# Substitutions in a minibinder against RecX

The binder covered a helical surface of the bacterial regulatory protein RecX, where leucine, isoleucine, methionine and tryptophan side chains lay among charged and polar ones. A 66-residue minibinder, it met this surface with its second and third helices and the loop between them.

Target sequence: MRAPAWKRLVDQLTDEGYESPYLDRLRRRLDVYQAQRELEKEILQEMAAALGRAEEKVLVALLELELLGRRVDRLEAEGAEELAEAVLRFNAKRREARQRLWELVIHREALGFRNHRILEEFYPIPPPRRPRA

Starting design and first lead: MTVKELLEEAEKRLREIKDKENENYQEVKKFFEALLELYGQGGSEEVLKSAARRILVVLRRLKERE

Folding the sequences together gives this model.
């Protein structure tokens, strides 16, 4: 979107302190054009950002899953009573990670990607854990 | 399809989604509302069409999962 051809004239007269009801009306029209330009920019930015946010959610979920997996490993080694609850939390987070990956696939599809096989390499989701070995 | 036709289809599909508490539904609805505002202000056809098509992809996937 391009600034109106008369914007430079309006800006110059405004800077010079010129007063006119015609100038006032043109300034109000510039405010409307600026608001439209800002909204269009926000739309374009959102289109670019949505994929990144979906990827970030996958990464956060995978990091949290890694921490929960380490906790399960520790509790198994200790024979701790808390193991059953830790496994439940791990498996619940695993389901969340799978949901976030599905959402990432959707956003990739919305941008025109058709092959999502590389996501298995970048975002591997470990198998579910069992309450007892 | 025209911008108007794409936006009308997106609105129809938004109404057809049953789980309106879904986080993904809420996100796409907010984006659609912003896009309608841009349409009313006369945003560029290319931006409007691109954004509307993305909304339609998201809505198709949400509906498929219901």
């Amino acid at each position: 979107m391009r600034a109106p051809a008369w914007k430079r004239l309006v800006d110059q007269l405004t800077d010079e302190g010129y007063e006119s009801p015609y100038l006032d009306r043109l300034r109000r029209r510039l405010d409307v054009y600026q608001a439209q330009r800002e909204l269009e920019k926000e739309i374009l930015q959102e289109m670019a950002a949505a994929l990144g946010r979906a990827e970030e959610k996958v990464l956060v979920a995978l990091l949290e899953l890694e921490l929960l997996g380490r906790r399960v490993d520790r509790l198994e080694a200790e024979g701790a009573e808390e193991l059953a609850e830790a496994v439940l939390r791990f498996n619940a987070k695993r389901r969340e990670a799978r949901q976030r990956l599905w959402e990432l696939v959707i956003h990739r599809e919305a941008l025109g990607f058709r092959n999502h096989r590389i996501l298995e390499e970048f975002y591997p989701i470990p198998p579910p854990r069992r309450p007892r070995a | 399809m025209t911008v108007k036709e794409l936006l009308e289809e997106a609105e129809k599909r938004l109404r057809e989604i049953k789980d309106k508490e879904n986080e993904n539904y809420q996100e796409v609805k907010k984006f659609f509302e912003a896009l309608l505002e841009l349409y009313g202000q006369g945003g560029s056809e290319e931006v409007l069409k691109s954004a509307a098509r993305r909304i339609l992809v998201v809505l198709r996937r949400l509906k498929e999962r219901e």

All structures and changes in binding described here were computed, not measured.

## Trial 1: p.Glu37Tyr/p.Arg61Tyr/p.Arg65Gln

In the binder, p.Glu37Tyr/p.Arg61Tyr/p.Arg65Gln weakened predicted binding. Glu37 had rested on target Leu39, Arg61 had formed a salt bridge with target Glu109, and Arg65 had hydrogen-bonded to target Gln99. The variant could not be placed reliably, so its contacts were unknown.

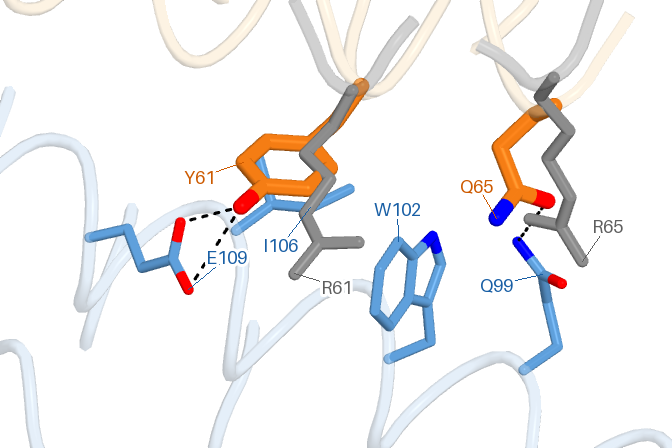
Close-up of p.Arg61Tyr/p.Arg65Gln, with old side chains gray, new ones orange, and target Gln99, Trp102, Ile106 and Glu109 blue. These views use one predicted model apiece and draw its polar contacts as dashes; the text goes by what most predictions agree on, which may be fewer bonds.

## Trial 2: p.Asn24Asp/p.Gln41Asp/p.Arg61Ile

With p.Asn24Asp/p.Gln41Asp/p.Arg61Ile, the binder ended up binding far worse in the prediction. No dependable arrangement emerged. Aspartate may have turned Asn24's hydrogen bond with target Glu103 into repulsion, and isoleucine could not replace Arg61's salt bridge.

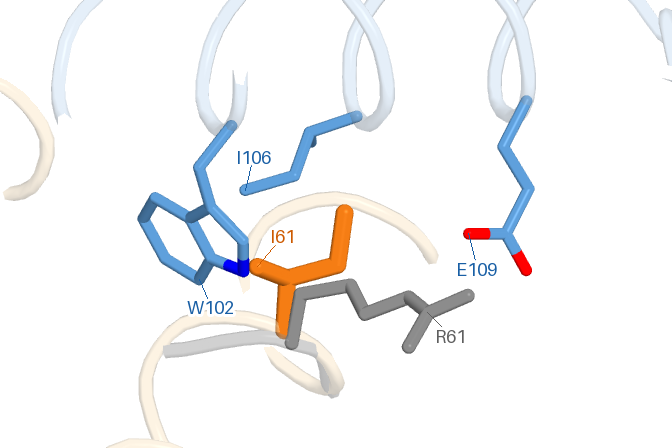
The p.Arg61Ile substitution, overlaid on the earlier pose, with target Trp102, Ile106 and Glu109.

## Trial 3: p.Arg65Gly

The p.Arg65Gly substitution was expected to weaken binding greatly. Arg65 had lain against target Trp102 while bonding to Gln99. The new pose was uncertain, but glycine left no side chain to cover the tryptophan and may also have loosened the helix.

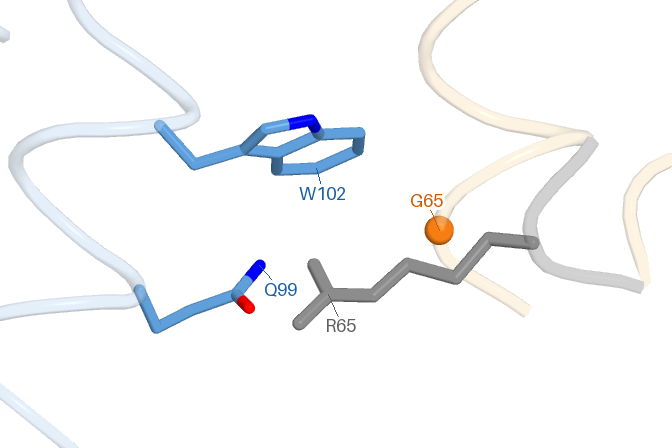
The p.Arg65Gly site with target Gln99 and Trp102.

## Trial 4: p.Gln41Asn/p.Gly43Lys/p.Val47Lys

Once p.Gln41Asn/p.Gly43Lys/p.Val47Lys was made, the modelled interaction was severely undermined. Gln41 and Gly43 had only grazed RecX, whereas Val47 had nestled against target Glu40 and Leu44. A long, charged lysine may have fitted poorly there, though no reliable structure was available to show it.

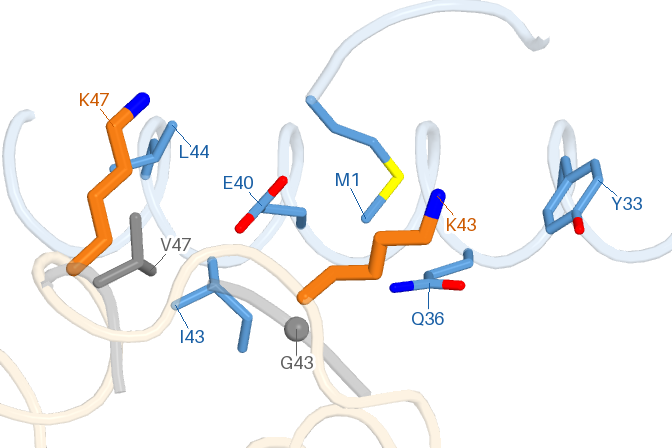
The p.Gly43Lys/p.Val47Lys substitutions, overlaid on the earlier pose, with target Gln36, Glu40, Ile43 and Leu44.

## Trial 5: p.Glu23Gln/p.Arg61His/p.Arg65Val

For the p.Glu23Gln/p.Arg61His/p.Arg65Val variant, the computed strength of binding shrank. Its placement was unresolved. Glu23 had paired with target Lys57 and Arg100, and Arg61 with target Glu109, so removing those charges was a plausible cost. The starting design remained the current lead.

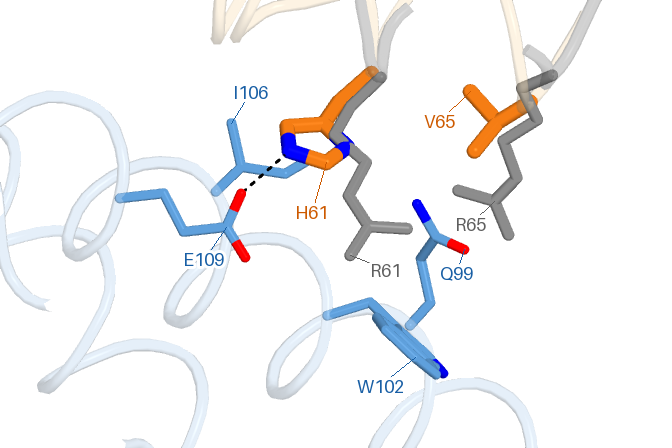
The p.Arg61His/p.Arg65Val sites with target Gln99, Trp102, Ile106 and Glu109.

## Trial 6: p.Arg54Tyr

The p.Arg54Tyr variant was predicted to bind far more avidly than the current lead, and replaced it. Like arginine, tyrosine lay against target Met47, Ala110 and Leu111, but it exchanged a hydrogen bond to the Met47 backbone for one to target His107. Binder Leu62 also settled on target Trp102. An aromatic ring probably suited this largely nonpolar patch better than a charged group did.

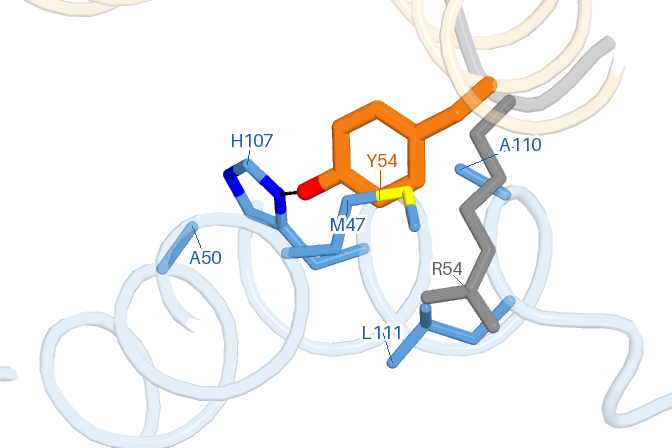
The p.Arg54Tyr site with target Met47, Ala50, His107, Ala110 and Leu111.

## Trial 7: p.Glu27Tyr/p.Arg61Tyr

Placing p.Glu27Tyr/p.Arg61Tyr in the binder sharply weakened predicted binding. Tyr27 hydrogen-bonded to target Glu46, and Tyr61 spread over target Trp102, Ile106 and Glu109. However, the original residues' salt bridges to target Arg53 and Glu109 vanished, as did that of binder Arg60. The added packing apparently could not repay the lost charge pairing.

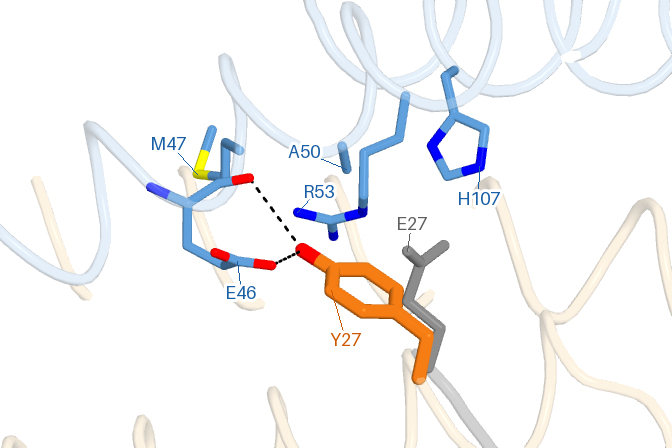
The p.Glu27Tyr site with target Glu46, Met47, Ala50, Arg53 and His107.

## Trial 8: p.Glu37Lys/p.Glu46Lys

As for p.Glu37Lys/p.Glu46Lys, the modelled binder ended up binding about as well as before, and the pair was not kept. Lys37 gave up the contact with target Leu39, while binder position 46 had no lasting partner before or after. Both sites seemed peripheral enough to tolerate charge reversal.

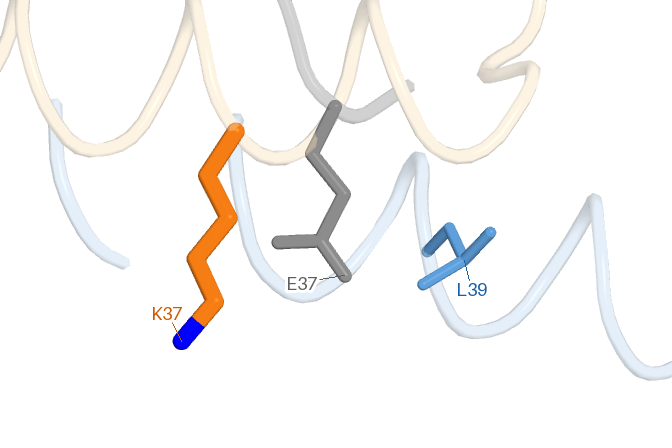
The p.Glu37Lys site with target Leu39.

## Trial 9: p.Phe31Tyr/p.Leu38Lys

The p.Phe31Tyr/p.Leu38Lys pair was expected to weaken binding markedly. Phe31 had covered target Ile43, Glu46 and Met47, and Leu38 had leaned on target Leu39 and Glu40. Burying a hydroxyl or a charge here may have been costly, although the variant had no trustworthy pose.

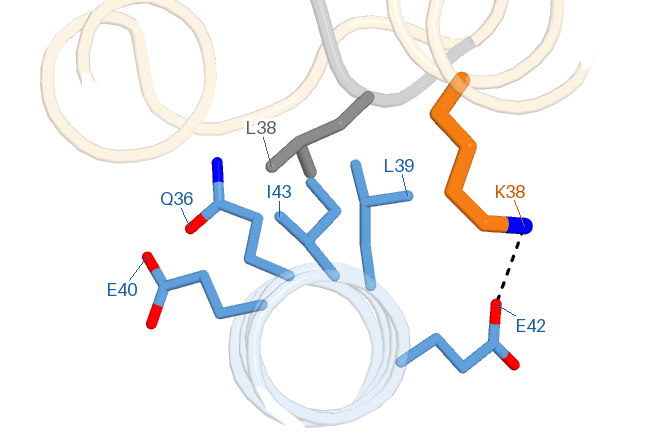
The p.Leu38Lys site with target Gln36, Leu39, Glu40, Glu42 and Ile43.

## Trial 10: p.Leu38Met

Once p.Leu38Met was made, the predicted interaction was undermined. Methionine kept leucine's contacts with target Leu39 and Glu40 and added Ile43, while binder Leu62 left target Trp102. These contacts did not clearly explain the decline; leucine's shape and lower flexibility may have mattered.

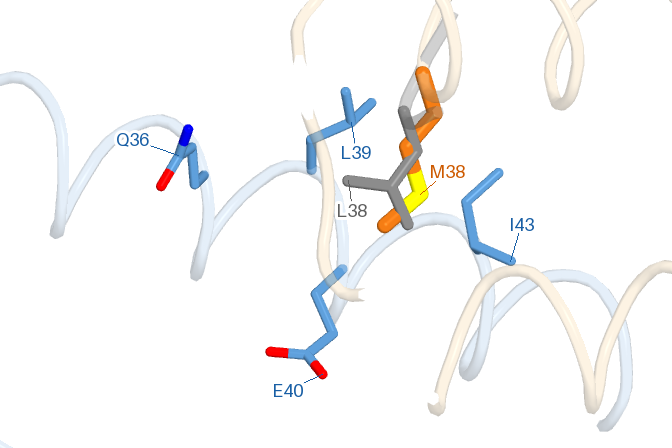
The p.Leu38Met site with target Gln36, Leu39, Glu40 and Ile43.

## Trial 11: p.Gln41Lys/p.Ser44His/p.Val47Tyr

For p.Gln41Lys/p.Ser44His/p.Val47Tyr, computed binding strength fell steeply. Ser44 had hydrogen-bonded to target Glu40 through both backbone and side chain, with binder Val47 packed alongside. Bulky rings may have crowded this corner, but the new geometry remained uncertain.

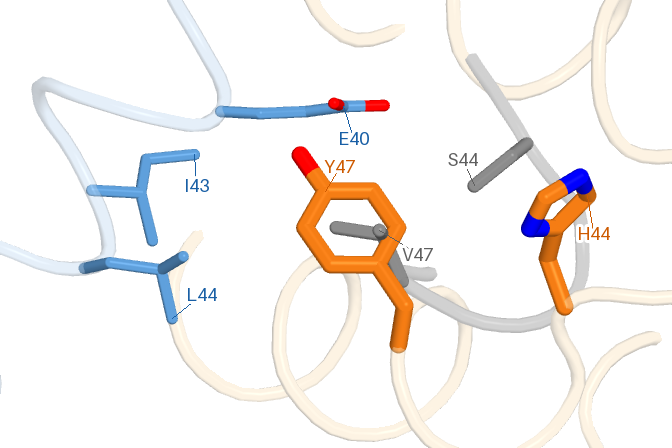
The p.Ser44His/p.Val47Tyr sites with target Glu40, Ile43 and Leu44.

## Trial 12: p.Phe31Thr/p.Gln41His/p.Arg65Leu

The p.Phe31Thr/p.Gln41His/p.Arg65Leu variant was predicted to bind about as well as the current lead, and was not retained. Thr31 only brushed the patch that phenylalanine had covered, His41 kept a backbone hydrogen bond to target Gln36, and Leu65 held target Trp102 without bonding to Gln99. New contacts may have compensated: binder Asn24 reached target His107, and binder Ala34 and Leu38 met target Ile43.

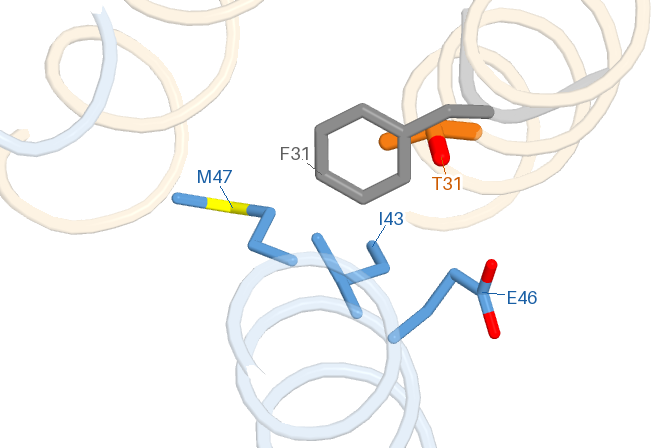
The p.Phe31Thr site with target Ile43, Glu46 and Met47.

## Trial 13: p.Gly42Gln

In the binder's loop, p.Gly42Gln greatly weakened predicted binding. Glycine had scarcely touched RecX. Glutamine gained a backbone hydrogen bond to target Gln36, while binder Ser44 lost its side-chain bond to target Glu40. That exchange hardly accounted for so large a drop, which suggested that the loop needed glycine's backbone freedom.

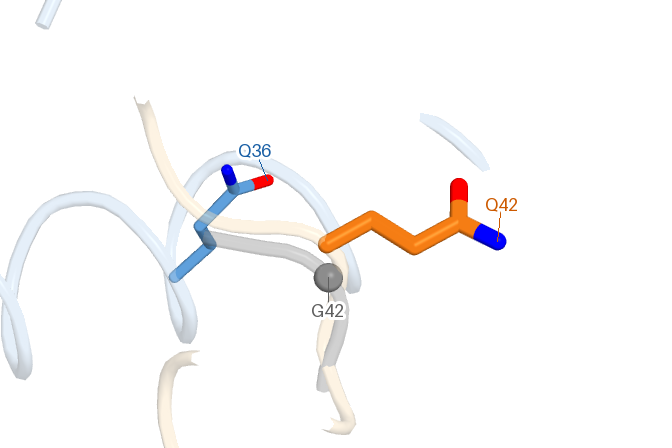
The p.Gly42Gln site with target Gln36.

## Trial 14: p.Ala34Ser/p.Gln41Leu/p.Val47Ile

With p.Ala34Ser/p.Gln41Leu/p.Val47Ile, the binder ended up binding better in the prediction and became the current lead. Leu41 kept the backbone bond and added packing against target Ala35 and Gln36. Ile47 retained valine's contacts with target Glu40 and Leu44, and Ser34, like alanine, only skimmed the surface. Extra nonpolar contact may have outweighed the loss of binder Ser44's side-chain bond and Leu62's packing, but no substitution could be credited alone.

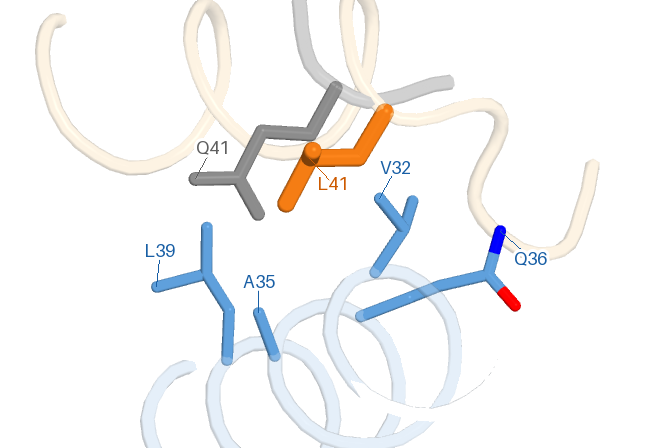
The p.Gln41Leu site with target Val32, Ala35, Gln36 and Leu39.

## Trial 15: p.Glu46Lys

On its own, p.Glu46Lys was expected to leave binding essentially as it was. Neither side chain engaged RecX consistently, in agreement with trial 8, and the current lead kept its glutamate.

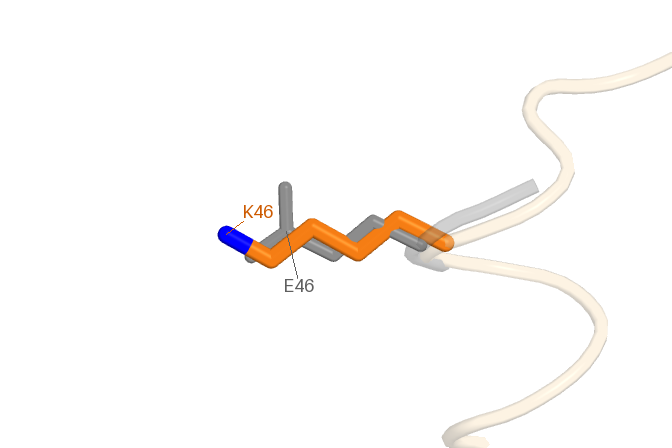
The p.Glu46Lys site, with no target residue near enough to draw.

## Trial 16: p.Leu35Val/p.Val58Ile

Once p.Leu35Val/p.Val58Ile was made, the modelled interaction was strengthened, and both substitutions were carried forward. Position 35 stayed on target Ile43, while position 58 shifted from target Ile106 to Ala110. Target His107 now bonded to binder Glu27 instead of Tyr54, and binder Leu62 returned to target Trp102. Trimming one side chain and enlarging the other perhaps seated the helices better.

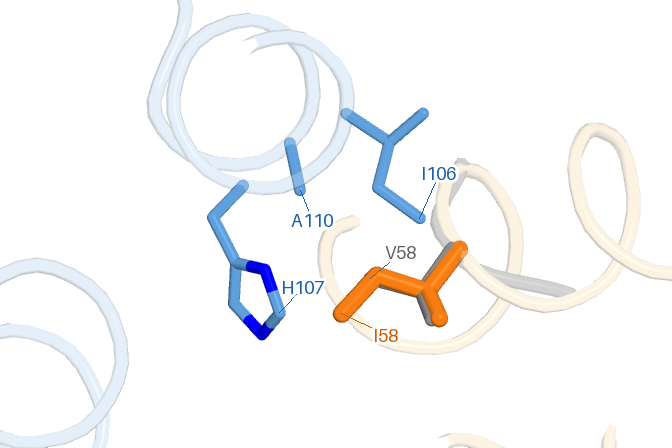
The p.Val58Ile site with target Ile106, His107 and Ala110.

## Trial 17: p.Ser34Asp/p.Leu38Val/p.Arg61Tyr

For p.Ser34Asp/p.Leu38Val/p.Arg61Tyr, predicted binding strength shrank drastically. Asp34 found no stable partner, and the shorter Val38 no longer reached target Glu40. Tyr61 gained packing but offered target Glu109 a hydrogen bond in place of a salt bridge. Binder Glu27 also lost its bond to target His107. Any of these changes could have contributed.

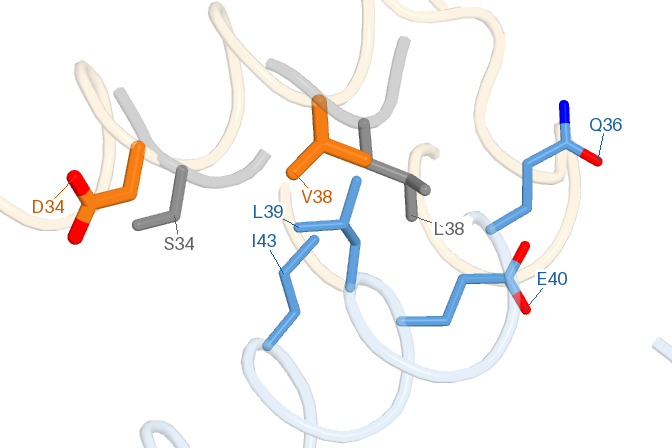
The p.Ser34Asp/p.Leu38Val sites with target Gln36, Leu39, Glu40 and Ile43.

## Trial 18: p.Glu27Ser/p.Tyr54Leu/p.Ile58Asn

The p.Glu27Ser/p.Tyr54Leu/p.Ile58Asn variant was predicted to bind far less avidly than the current lead. Ser27 lost the links to target Arg53 and His107, Leu54 moved from target Ala110 and Leu111 toward Ala50 and His107, and Asn58 made little contact. Binder Ser50 and Arg53 took up the vacated patch, but binder Glu23 lost its salt bridges and Asn24 its hydrogen bond, suggesting a wider shift of the interface.

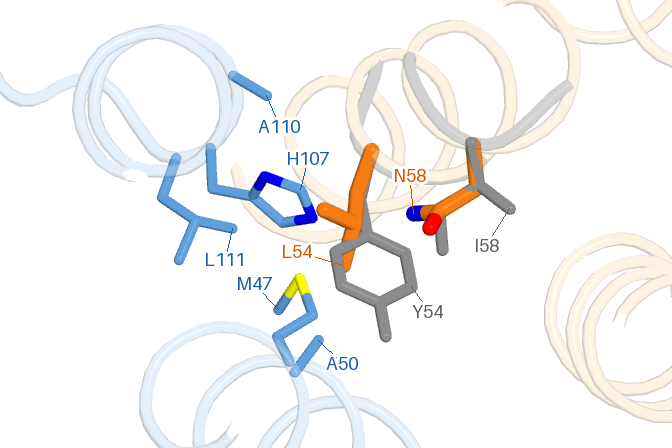
The p.Tyr54Leu/p.Ile58Asn sites, with the old binder overlaid on the new pose, beside target Met47, Ala50, His107, Ala110 and Leu111.

## Trial 19: p.Gly42Thr/p.Ala51Val

Introducing p.Gly42Thr/p.Ala51Val severely weakened computed binding. Thr42 lost the backbone bond that glycine made to target Gln36 in the current lead. Val51 pressed on target Ile43 and Met47, which alanine had merely grazed, while binder Val35 lost hold of that isoleucine. A constrained loop, crowding by valine, or both may have been responsible.

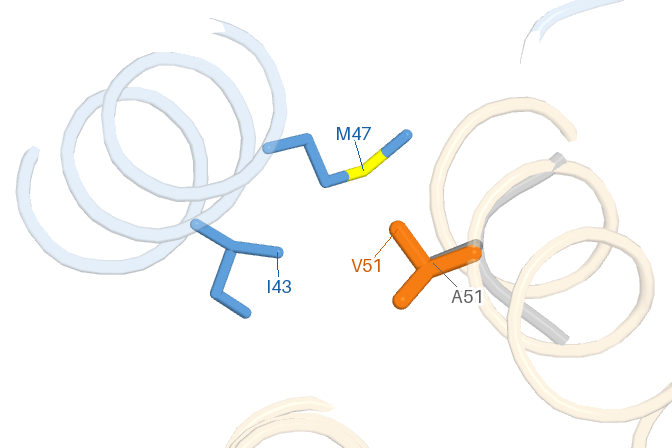
The p.Ala51Val site with target Ile43 and Met47.

## The final design

The best design came from trial 16 and carried p.Ala34Ser/p.Leu35Val/p.Gln41Leu/p.Val47Ile/p.Arg54Tyr/p.Val58Ile. It was predicted to bind far better than the start, with a confidently modelled interface.

Final sequence: MTVKELLEEAEKRLREIKDKENENYQEVKKFFESVLELYGLGGSEEILKSAARYILVILRRLKERE

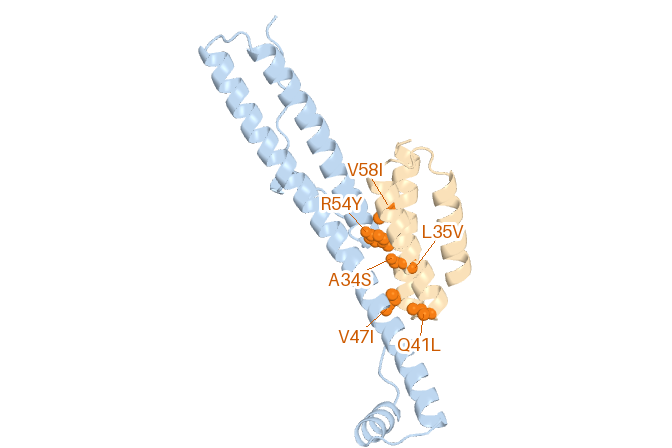
The final complex, with RecX pale blue, the binder pale orange, and side chains that differ from the start as orange spheres.

## What RecX wanted from a binder

The predictions favored a closely fitted nonpolar center. The clearest preference was for tyrosine over arginine at binder position 54, against target Met47, Ala110 and Leu111. Leucine was best among the residues tried at position 38, beside target Leu39 and Ile43. Binder Val35, Leu41, Ile47 and Ile58 extended this aliphatic surface, though they were favored only in combinations.

Around the center, the predictions favored complementary polar partners: binder Glu23 with target Lys57 and Arg100, Asn24 with target Glu103, Glu27 with target Arg53, and Arg61 with target Glu109. This evidence also came from combined substitutions. Binder position 65 appeared to need a side chain able to cover target Trp102, as arginine and leucine did.

The changes to avoid were replacing binder Gly42, putting glycine at position 65 and, less certainly, placing lysine at 38 or 47 or rings at 44 and 47. Binder positions 37 and 46 accepted charge reversal with little predicted effect.